Reading mutations in a minibinder for a crAss001_48 related protein

The target is a crAss001_48 related protein from Enterobacteriaceae, with this sequence: MTQKFKDMPLYIGTLYANATLMSRATYNEFRGWTLPANEQGDEVGYLVINPQGKSNTPHAEGYASWIPKDLFESTHLLVGDVSDLPPFHQLLKAERTQLIDRIQKLVAYIGTEHFLSLDAFEQSRLNSQLDYMQSYRRELDERLIALAEAEKEKTPAA

The starting binder, which serves as the first reference, is: MSKEEIKEIRARAGKLEKIMLKSDNIEKLTKLSKGYTEHELLQVDNYLRIGIVKAQADQDISDSEEAREEERKYQKALKKLEKAIKLAFK

Predicted complex (target, then binder):
Amino acid sequence: MTQKFKDMPLYIGTLYANATLMSRATYNEFRGWTLPANEQGDEVGYLVINPQGKSNTPHAEGYASWIPKDLFESTHLLVGDVSDLPPFHQLLKAERTQLIDRIQKLVAYIGTEHFLSLDAFEQSRLNSQLDYMQSYRRELDERLIALAEAEKEKTPAA
Amino acid sequence: MSKEEIKEIRARAGKLEKIMLKSDNIEKLTKLSKGYTEHELLQVDNYLRIGIVKAQADQDISDSEEAREEERKYQKALKKLEKAIKLAFK
Repeated sequence: MTQKFKDMPLYIGTLYANATLMSRATYNEFRGWTLPANEQGDEVGYLVINPQGKSNTPHAEGYASWIPKDLFESTHLLVGDVSDLPPFHQLLKAERTQLIDRIQKLVAYIGTEHFLSLDAFEQSRLNSQLDYMQSYRRELDERLIALAEAEKEKTPAA
Repeated sequence: MSKEEIKEIRARAGKLEKIMLKSDNIEKLTKLSKGYTEHELLQVDNYLRIGIVKAQADQDISDSEEAREEERKYQKALKKLEKAIKLAFK
């Protein structure tokens, strides 16, 4: 945060989105817009649909936008193909995905020289934080296993 | 802390990590741990936790018995280190 934005408090995003690769040109066509002459139509990005937002096109349920590839990929985690799962199950998988990303980032920091320079109490607190996050992950894994078993009982293989 | 001190801590911690992964002899591990500083032992702990997380990442990519065995090896080593430290510095 720079000084010139001191009257703008920090927010963090909490929304889920469905997305697919789409060029800028294809997105403009999707919206019924003429591509501006100074924009690169072949630029790769993502069509992003936020189902929690108001629809802004008759072609999607939810708020549609387009995000350049590098920005989208640096700010979103792929959960995977979860469309066949119940909504609660999808949210649980998304929660697990985010937790694993945080675990991996914390472990990467623990492996740095900067971590060694921290005082012993801070090093201990970060290791404790990792322990709690791993316990949380184990519970999410168990809940996902239980949900998967419940789904098998509804749709038996044979 | 200097670059040379950090390199020394990492080198010594790496040596003890390998022994923790390989040996089940808690008396030997306890004796070896007595010869290490708190910073060095914390770094061994860090390496073992890194190994656990890497093995878990491998399991998410490919659920193999090899990846599960690797995680178990690091989890066991971490428990051995914790026990050795408790015995060494009671």

Every structure and effect described here comes from computer prediction, and none from measurement.

The first design makes the binder mutations A11E, Q75N and E82K, at positions with no lasting contact with the target. Does this strengthen or weaken the complex?

It strengthens the predicted complex, and all three mutations are kept in the new reference. E11 and N75 still make no steady contact, while K82, on the binder's fourth helix, just reaches the target's D131. Replacing a negative charge with a positive one near an aspartate plausibly helps, though the gain belongs to the set.

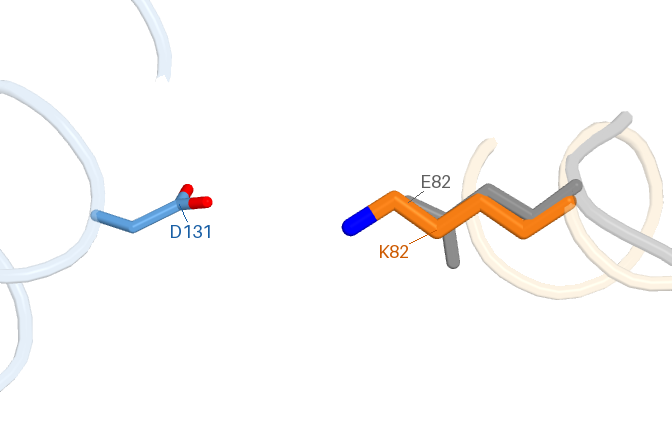
E82K beside target D131, with the old side chain in gray, the new one in orange and the target in blue. Here and below, any dashes link polar atoms that lie close in one sampled model; the discussion ignores those that don't recur across predictions.

E38K and R49N both fall on the binder's third helix. E38 grazes the target's A120, while R49 lies against target N127 and L130 and forms a salt bridge with D131. Does the pair make the binder bind better?

No, predicted binding is far worse, and the reference stands. The model cannot place this binder reliably on the target. Asparagine lacks both the reach and the charge of arginine, so a lost salt bridge is a likely cause, although K38 may contribute.

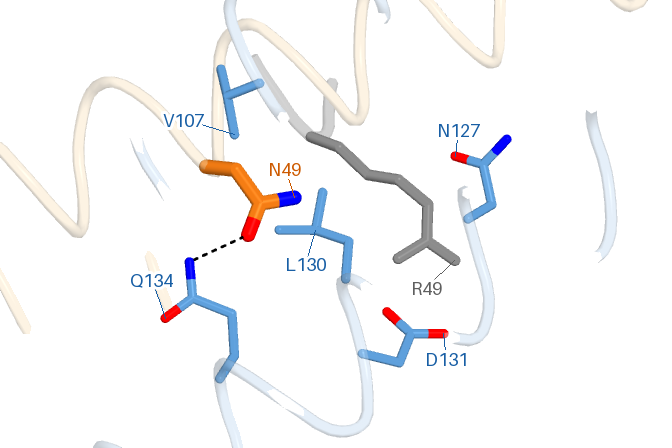
R49N with target V107, N127, L130, D131 and Q134.

Binder N46 touches target I110 and F115 and hydrogen-bonds to N127. Binder V53 nestles against target I103, Q104 and V107, and binder Q56 hydrogen-bonds to target Q134 and R137. Can you tell whether N46E, V53A and Q56M together damage the interface?

Yes, predicted binding suffers badly, and the design is dropped. No dependable binding arrangement emerges. Any of the mutations could be responsible: glutamate brings charge next to nonpolar groups, alanine fills less space than valine, and methionine cannot replace glutamine's hydrogen bonds.

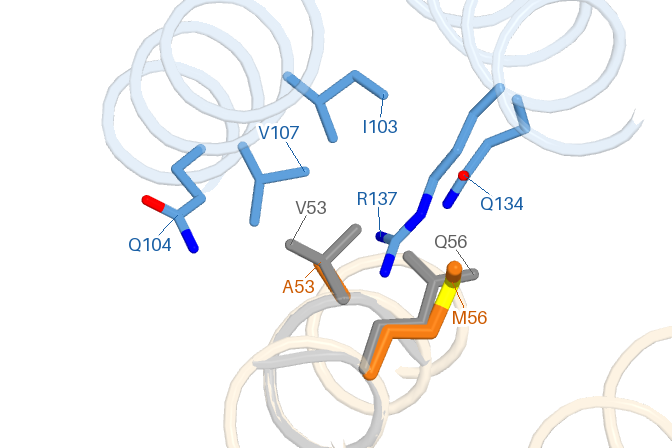
Q56M and V53A, overlaid on the reference pose, with target I103, Q104, V107, Q134 and R137.

Consider I6V, Q43N, N46A and D60E. Binder I6 rests against target E113 and L116, Q43 also meets L116, N46 sits by I110, F115 and N127, and D60 forms salt bridges with R96 and R137. Do these mutations raise, lower or preserve binding?

They roughly preserve predicted binding, so the reference is unchanged. E60 keeps the salt bridges and N43 still meets L116. V6 retains only E113, and A46 gives up the hydrogen bond while skimming I110 and F115. The binder's I9 also loses L116, and its R10 loses a hydrogen bond to the backbone of target G111. These contacts appear to have some slack.

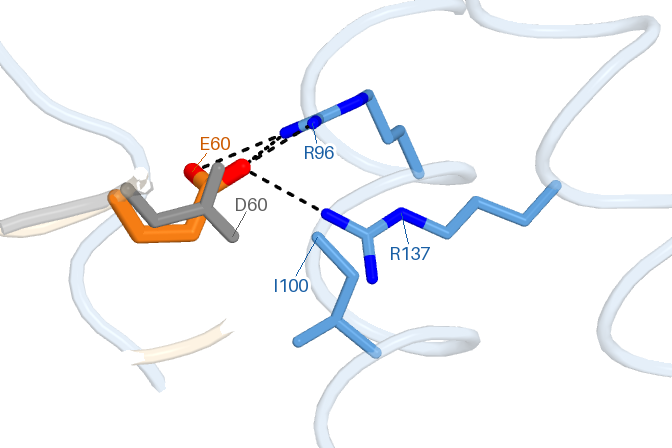
D60E with target R96, I100 and R137.

In the binder, R12 and A13 have no steady target partner, E38 brushes target A120, and H39 brushes Q123. Do R12K, A13G, E38V and H39Y tighten or loosen the complex?

They tighten it in the prediction, and all four enter the reference. Y39 lies against the target's D119 and A120 and hydrogen-bonds to the A120 backbone. Binder L42 now reaches A120 too, and binder D45 gains a hydrogen bond to target N127. V38 remains in light contact, with K12 and G13 still uninvolved. Tyrosine's broad ring and hydroxyl offer the likeliest explanation, though H39Y is not tested alone.

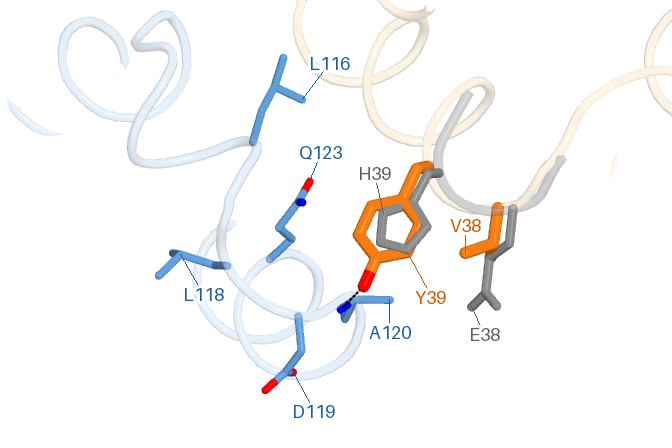
H39Y and E38V with target L116, L118, D119, A120 and Q123.

Binder M1 lightly touches target L116, L42 sits against A120 and Q123, and V53 occupies the patch formed by I103, Q104 and V107. Is binding better with M1A, L42A and V53I?

No, it is predicted to be much worse, and none is kept. The binder's position on the target becomes uncertain. Trimming L42 probably removes useful nonpolar contact, and isoleucine may crowd the space that valine fits, but these effects cannot be separated.

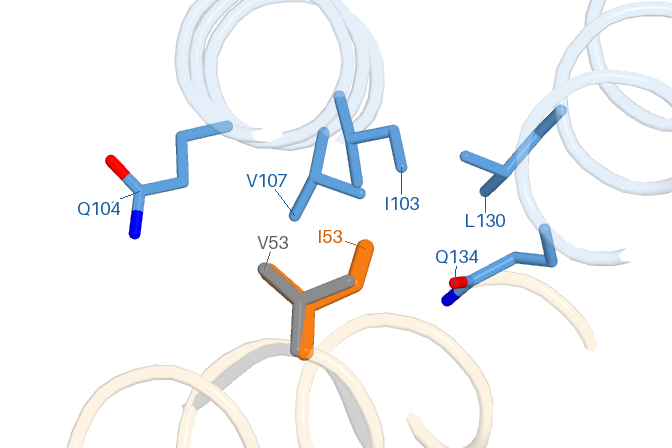
V53I, overlaid on the reference pose, with target I103, Q104, V107, L130 and Q134.

R49Y replaces the binder arginine that pairs with target D131 and leans on N127 and L130. I50V shortens its neighbor, which contacts target V107. Would you expect harm to the interface?

Yes, computed binding falls sharply, leaving the reference as it is. The prediction settles on no trustworthy complex. Tyrosine is large but uncharged, so bulk may be no substitute for the salt bridge. The smaller V50 could also loosen the fit against V107.

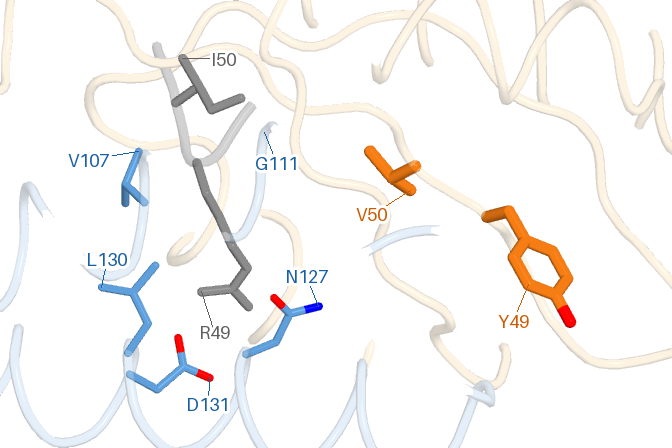
R49Y and I50V, overlaid on the reference pose, with target V107, G111, N127, L130 and D131.

Take S23E in a binder loop, with E65K and E70R on the fourth helix. None of the original residues contacts the target consistently. Does binding rise, fall or hold?

It holds about level in the prediction, and the mutations are not adopted. The new side chains also stay clear of the target, which probably explains why such marked changes in charge matter so little.

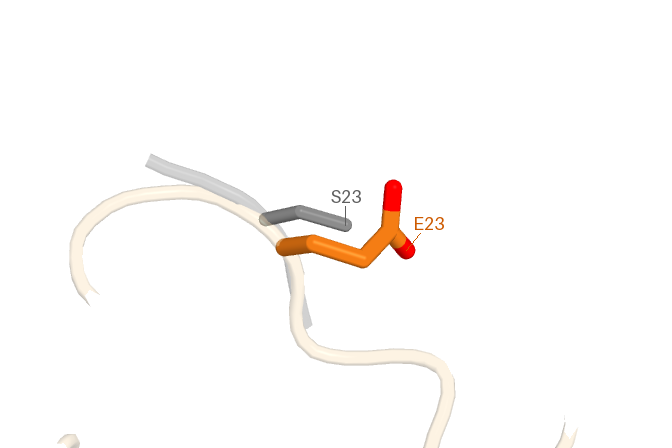
S23E, with no target residue near enough to draw.

Binder N46 rests on target I110 and F115, and R49 meets N127, L130 and D131. Does combining N46E with R49A strengthen or weaken the complex?

It greatly weakens the predicted complex, and the reference stays. There is no reliable placement to inspect. Together the mutations remove a positive charge and add a negative one facing a helix that carries D131, which seems a poor match. Alanine is tolerated at 46 in an earlier design, so glutamate's charge or length may be more troublesome than losing asparagine.

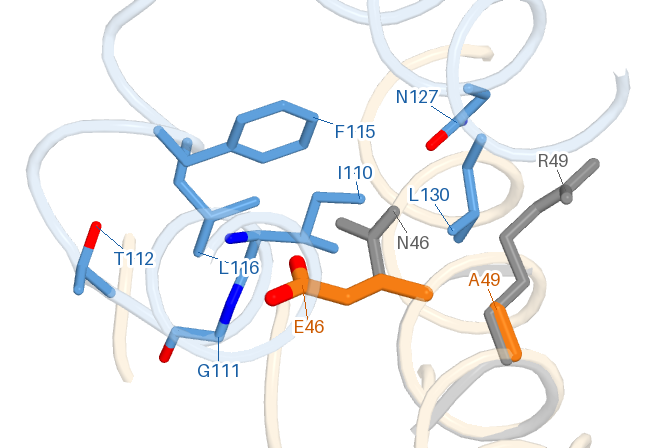
N46E and R49A, overlaid on the reference pose, with target I110, G111, T112, F115, L116, N127 and L130.

Binder V38 and A57 make glancing contact with target A120 and Q104, respectively, while Y39 covers D119 and A120 and hydrogen-bonds to the backbone. Do V38D, Y39F and A57H improve binding?

No, modelled binding is far poorer, and the design is set aside. F39 lies against target L116 instead, D38 makes no steady contact, and the L42 contact with A120 and the D45 bond to N127 disappear. New hydrogen bonds, from binder H57 to Q104 and binder Q43 to Q123, do not compensate. Phenylalanine lacks the hydroxyl that may hold tyrosine in place, and D38 could also be repelled by target D119.

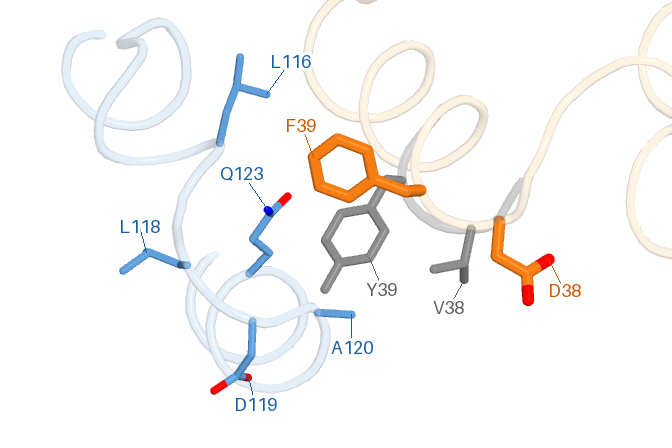
Y39F and V38D with target L116, L118, D119, A120 and Q123.

K3E and K82R alter binder lysines that just reach target E113 and D131, respectively. With them come Y39W, at the contact with D119 and A120, and R49A, at the salt bridge to D131. Does the interface suffer?

Yes, the predicted loss is large, and nothing carries forward. The model finds no convincing way to seat the binder. The result fits the other designs lacking R49, and arginine at 82 does not rescue it. It says little about tryptophan by itself.

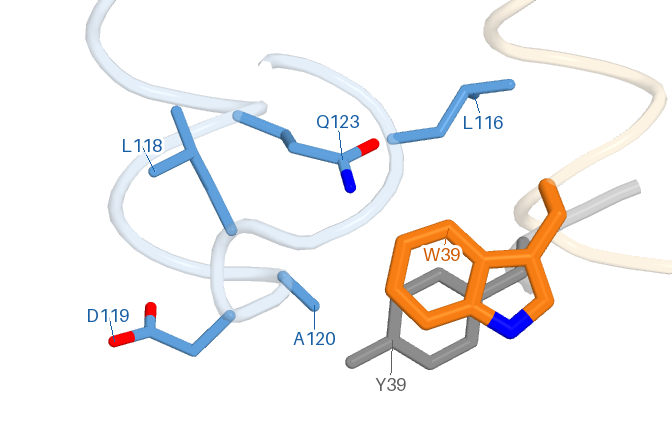
Y39W with target L116, L118, D119, A120 and Q123.

Now consider I6V with Y39L. Binder I6 contacts target E113 and L116, and Y39 holds D119 and A120. Is binding raised, lowered or preserved?

Predicted binding is lowered a great deal, so the reference remains. V6 keeps E113, but L39 only skims L116 and Q123. Binder L42 loses A120 and Q123, and R10 loses its salt bridge to E113. Because I6V appears earlier in a design with little net change, Y39L is the stronger suspect. Leucine offers neither the ring nor the hydroxyl, and its neighbors' contacts may depend on those.

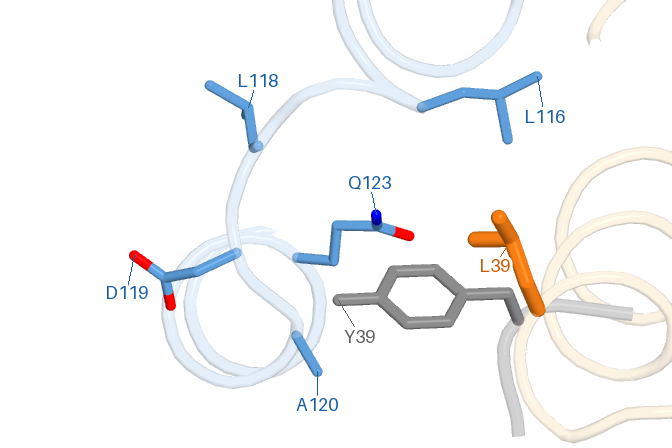
Y39L with target L116, L118, D119, A120 and Q123.

K28, on the binder's second helix, has no regular target contact, while D45, on the third, hydrogen-bonds to target N127. Do K28I and D45G make the complex stronger or weaker?

Much stronger, by prediction, and this design becomes the reference. The contacts do not explain the gain. Neither new residue touches the target steadily, and the binder also loses the contacts of I6 with L116, N46 with F115 and D60 with R96. Removing an acid near the target's D131 might help, as might an effect of I28 on the binder's fold, but both ideas are conjecture.

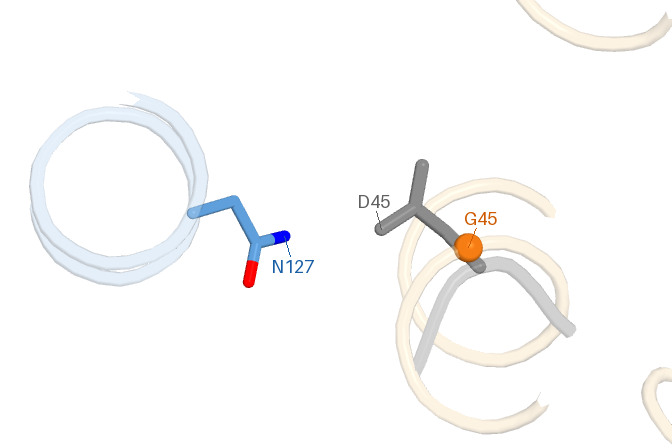
D45G beside target N127.

M20F and E70R change binder residues on the first and fourth helices, neither in sustained contact with the target. Does the binder bind any better?

No, predicted binding stays about the same, and the reference is retained. F20 and R70 form no lasting contacts either, so the added ring and reversed charge probably have little to act on.

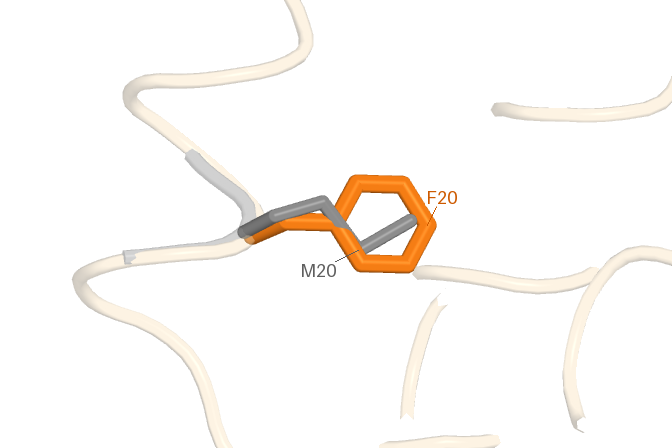
M20F, with no target residue within drawing range.

Binder E5, M20 and K54 likewise lack steady target partners. Can you tell whether E5K, M20F and K54F disturb the interface?

Predicted binding is essentially undisturbed, and the reference again stays. None of the replacements engages the target. Even F54, next to the closely fitted V53, finds no partner, presumably because adjacent helix positions point in different directions.

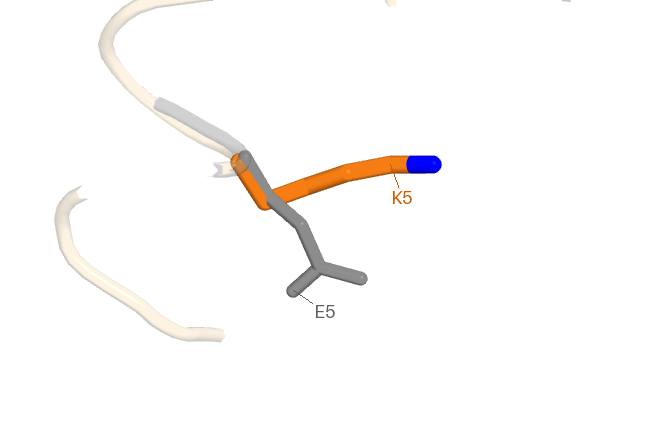
E5K, with no target residue close enough to show.

The best design overall is the one that adds K28I and D45G to the earlier A11E, Q75N, E82K, R12K, A13G, E38V and H39Y. It is predicted to bind far better than the starting binder, with a confidently modelled interface. Its sequence is: MSKEEIKEIREKGGKLEKIMLKSDNIEILTKLSKGYTVYELLQVGNYLRIGIVKAQADQDISDSEEAREEERKYNKALKKLKKAIKLAFK

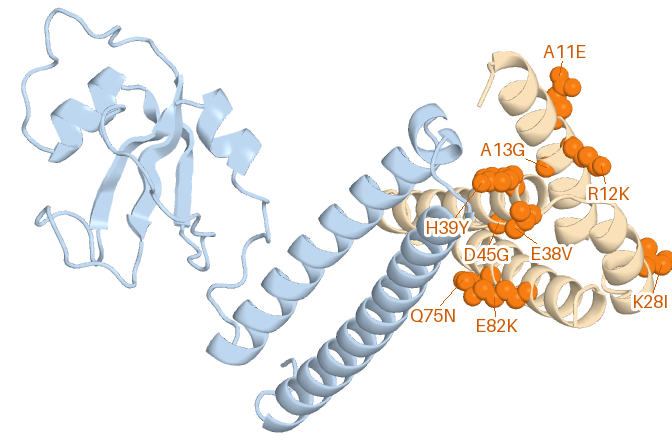
The whole final complex, with the target in pale blue, the binder in pale orange and side chains that differ from the start as orange spheres.

For this target, the predictions favor an interface carried by the binder's third helix. At one end, tyrosine at 39 covers target D119 and A120 and bonds to the backbone, flanked by nonpolar V38 and L42. In the middle, arginine at 49 lies along target N127 and L130 and pairs with D131, which K82 also bridges in the final model. Compact, neutral N46 fits by target I110 and N127, nonpolar I50 and V53 meet the patch around V107, and polar Q56 bonds to Q134 and R137. From the first helix, I6 and R10 engage target E113, with R10 also reaching G111 and L116.

The predictions favor glycine over aspartate at 45 when paired with I28. They disfavor designs that replace R49 or Y39, put glutamate at 46, shrink L42 or I50, resize V53 or swap Q56 for methionine. All of those changes come with other mutations, so the warnings are firmest for R49 and Y39, where several different replacements accompany large predicted losses.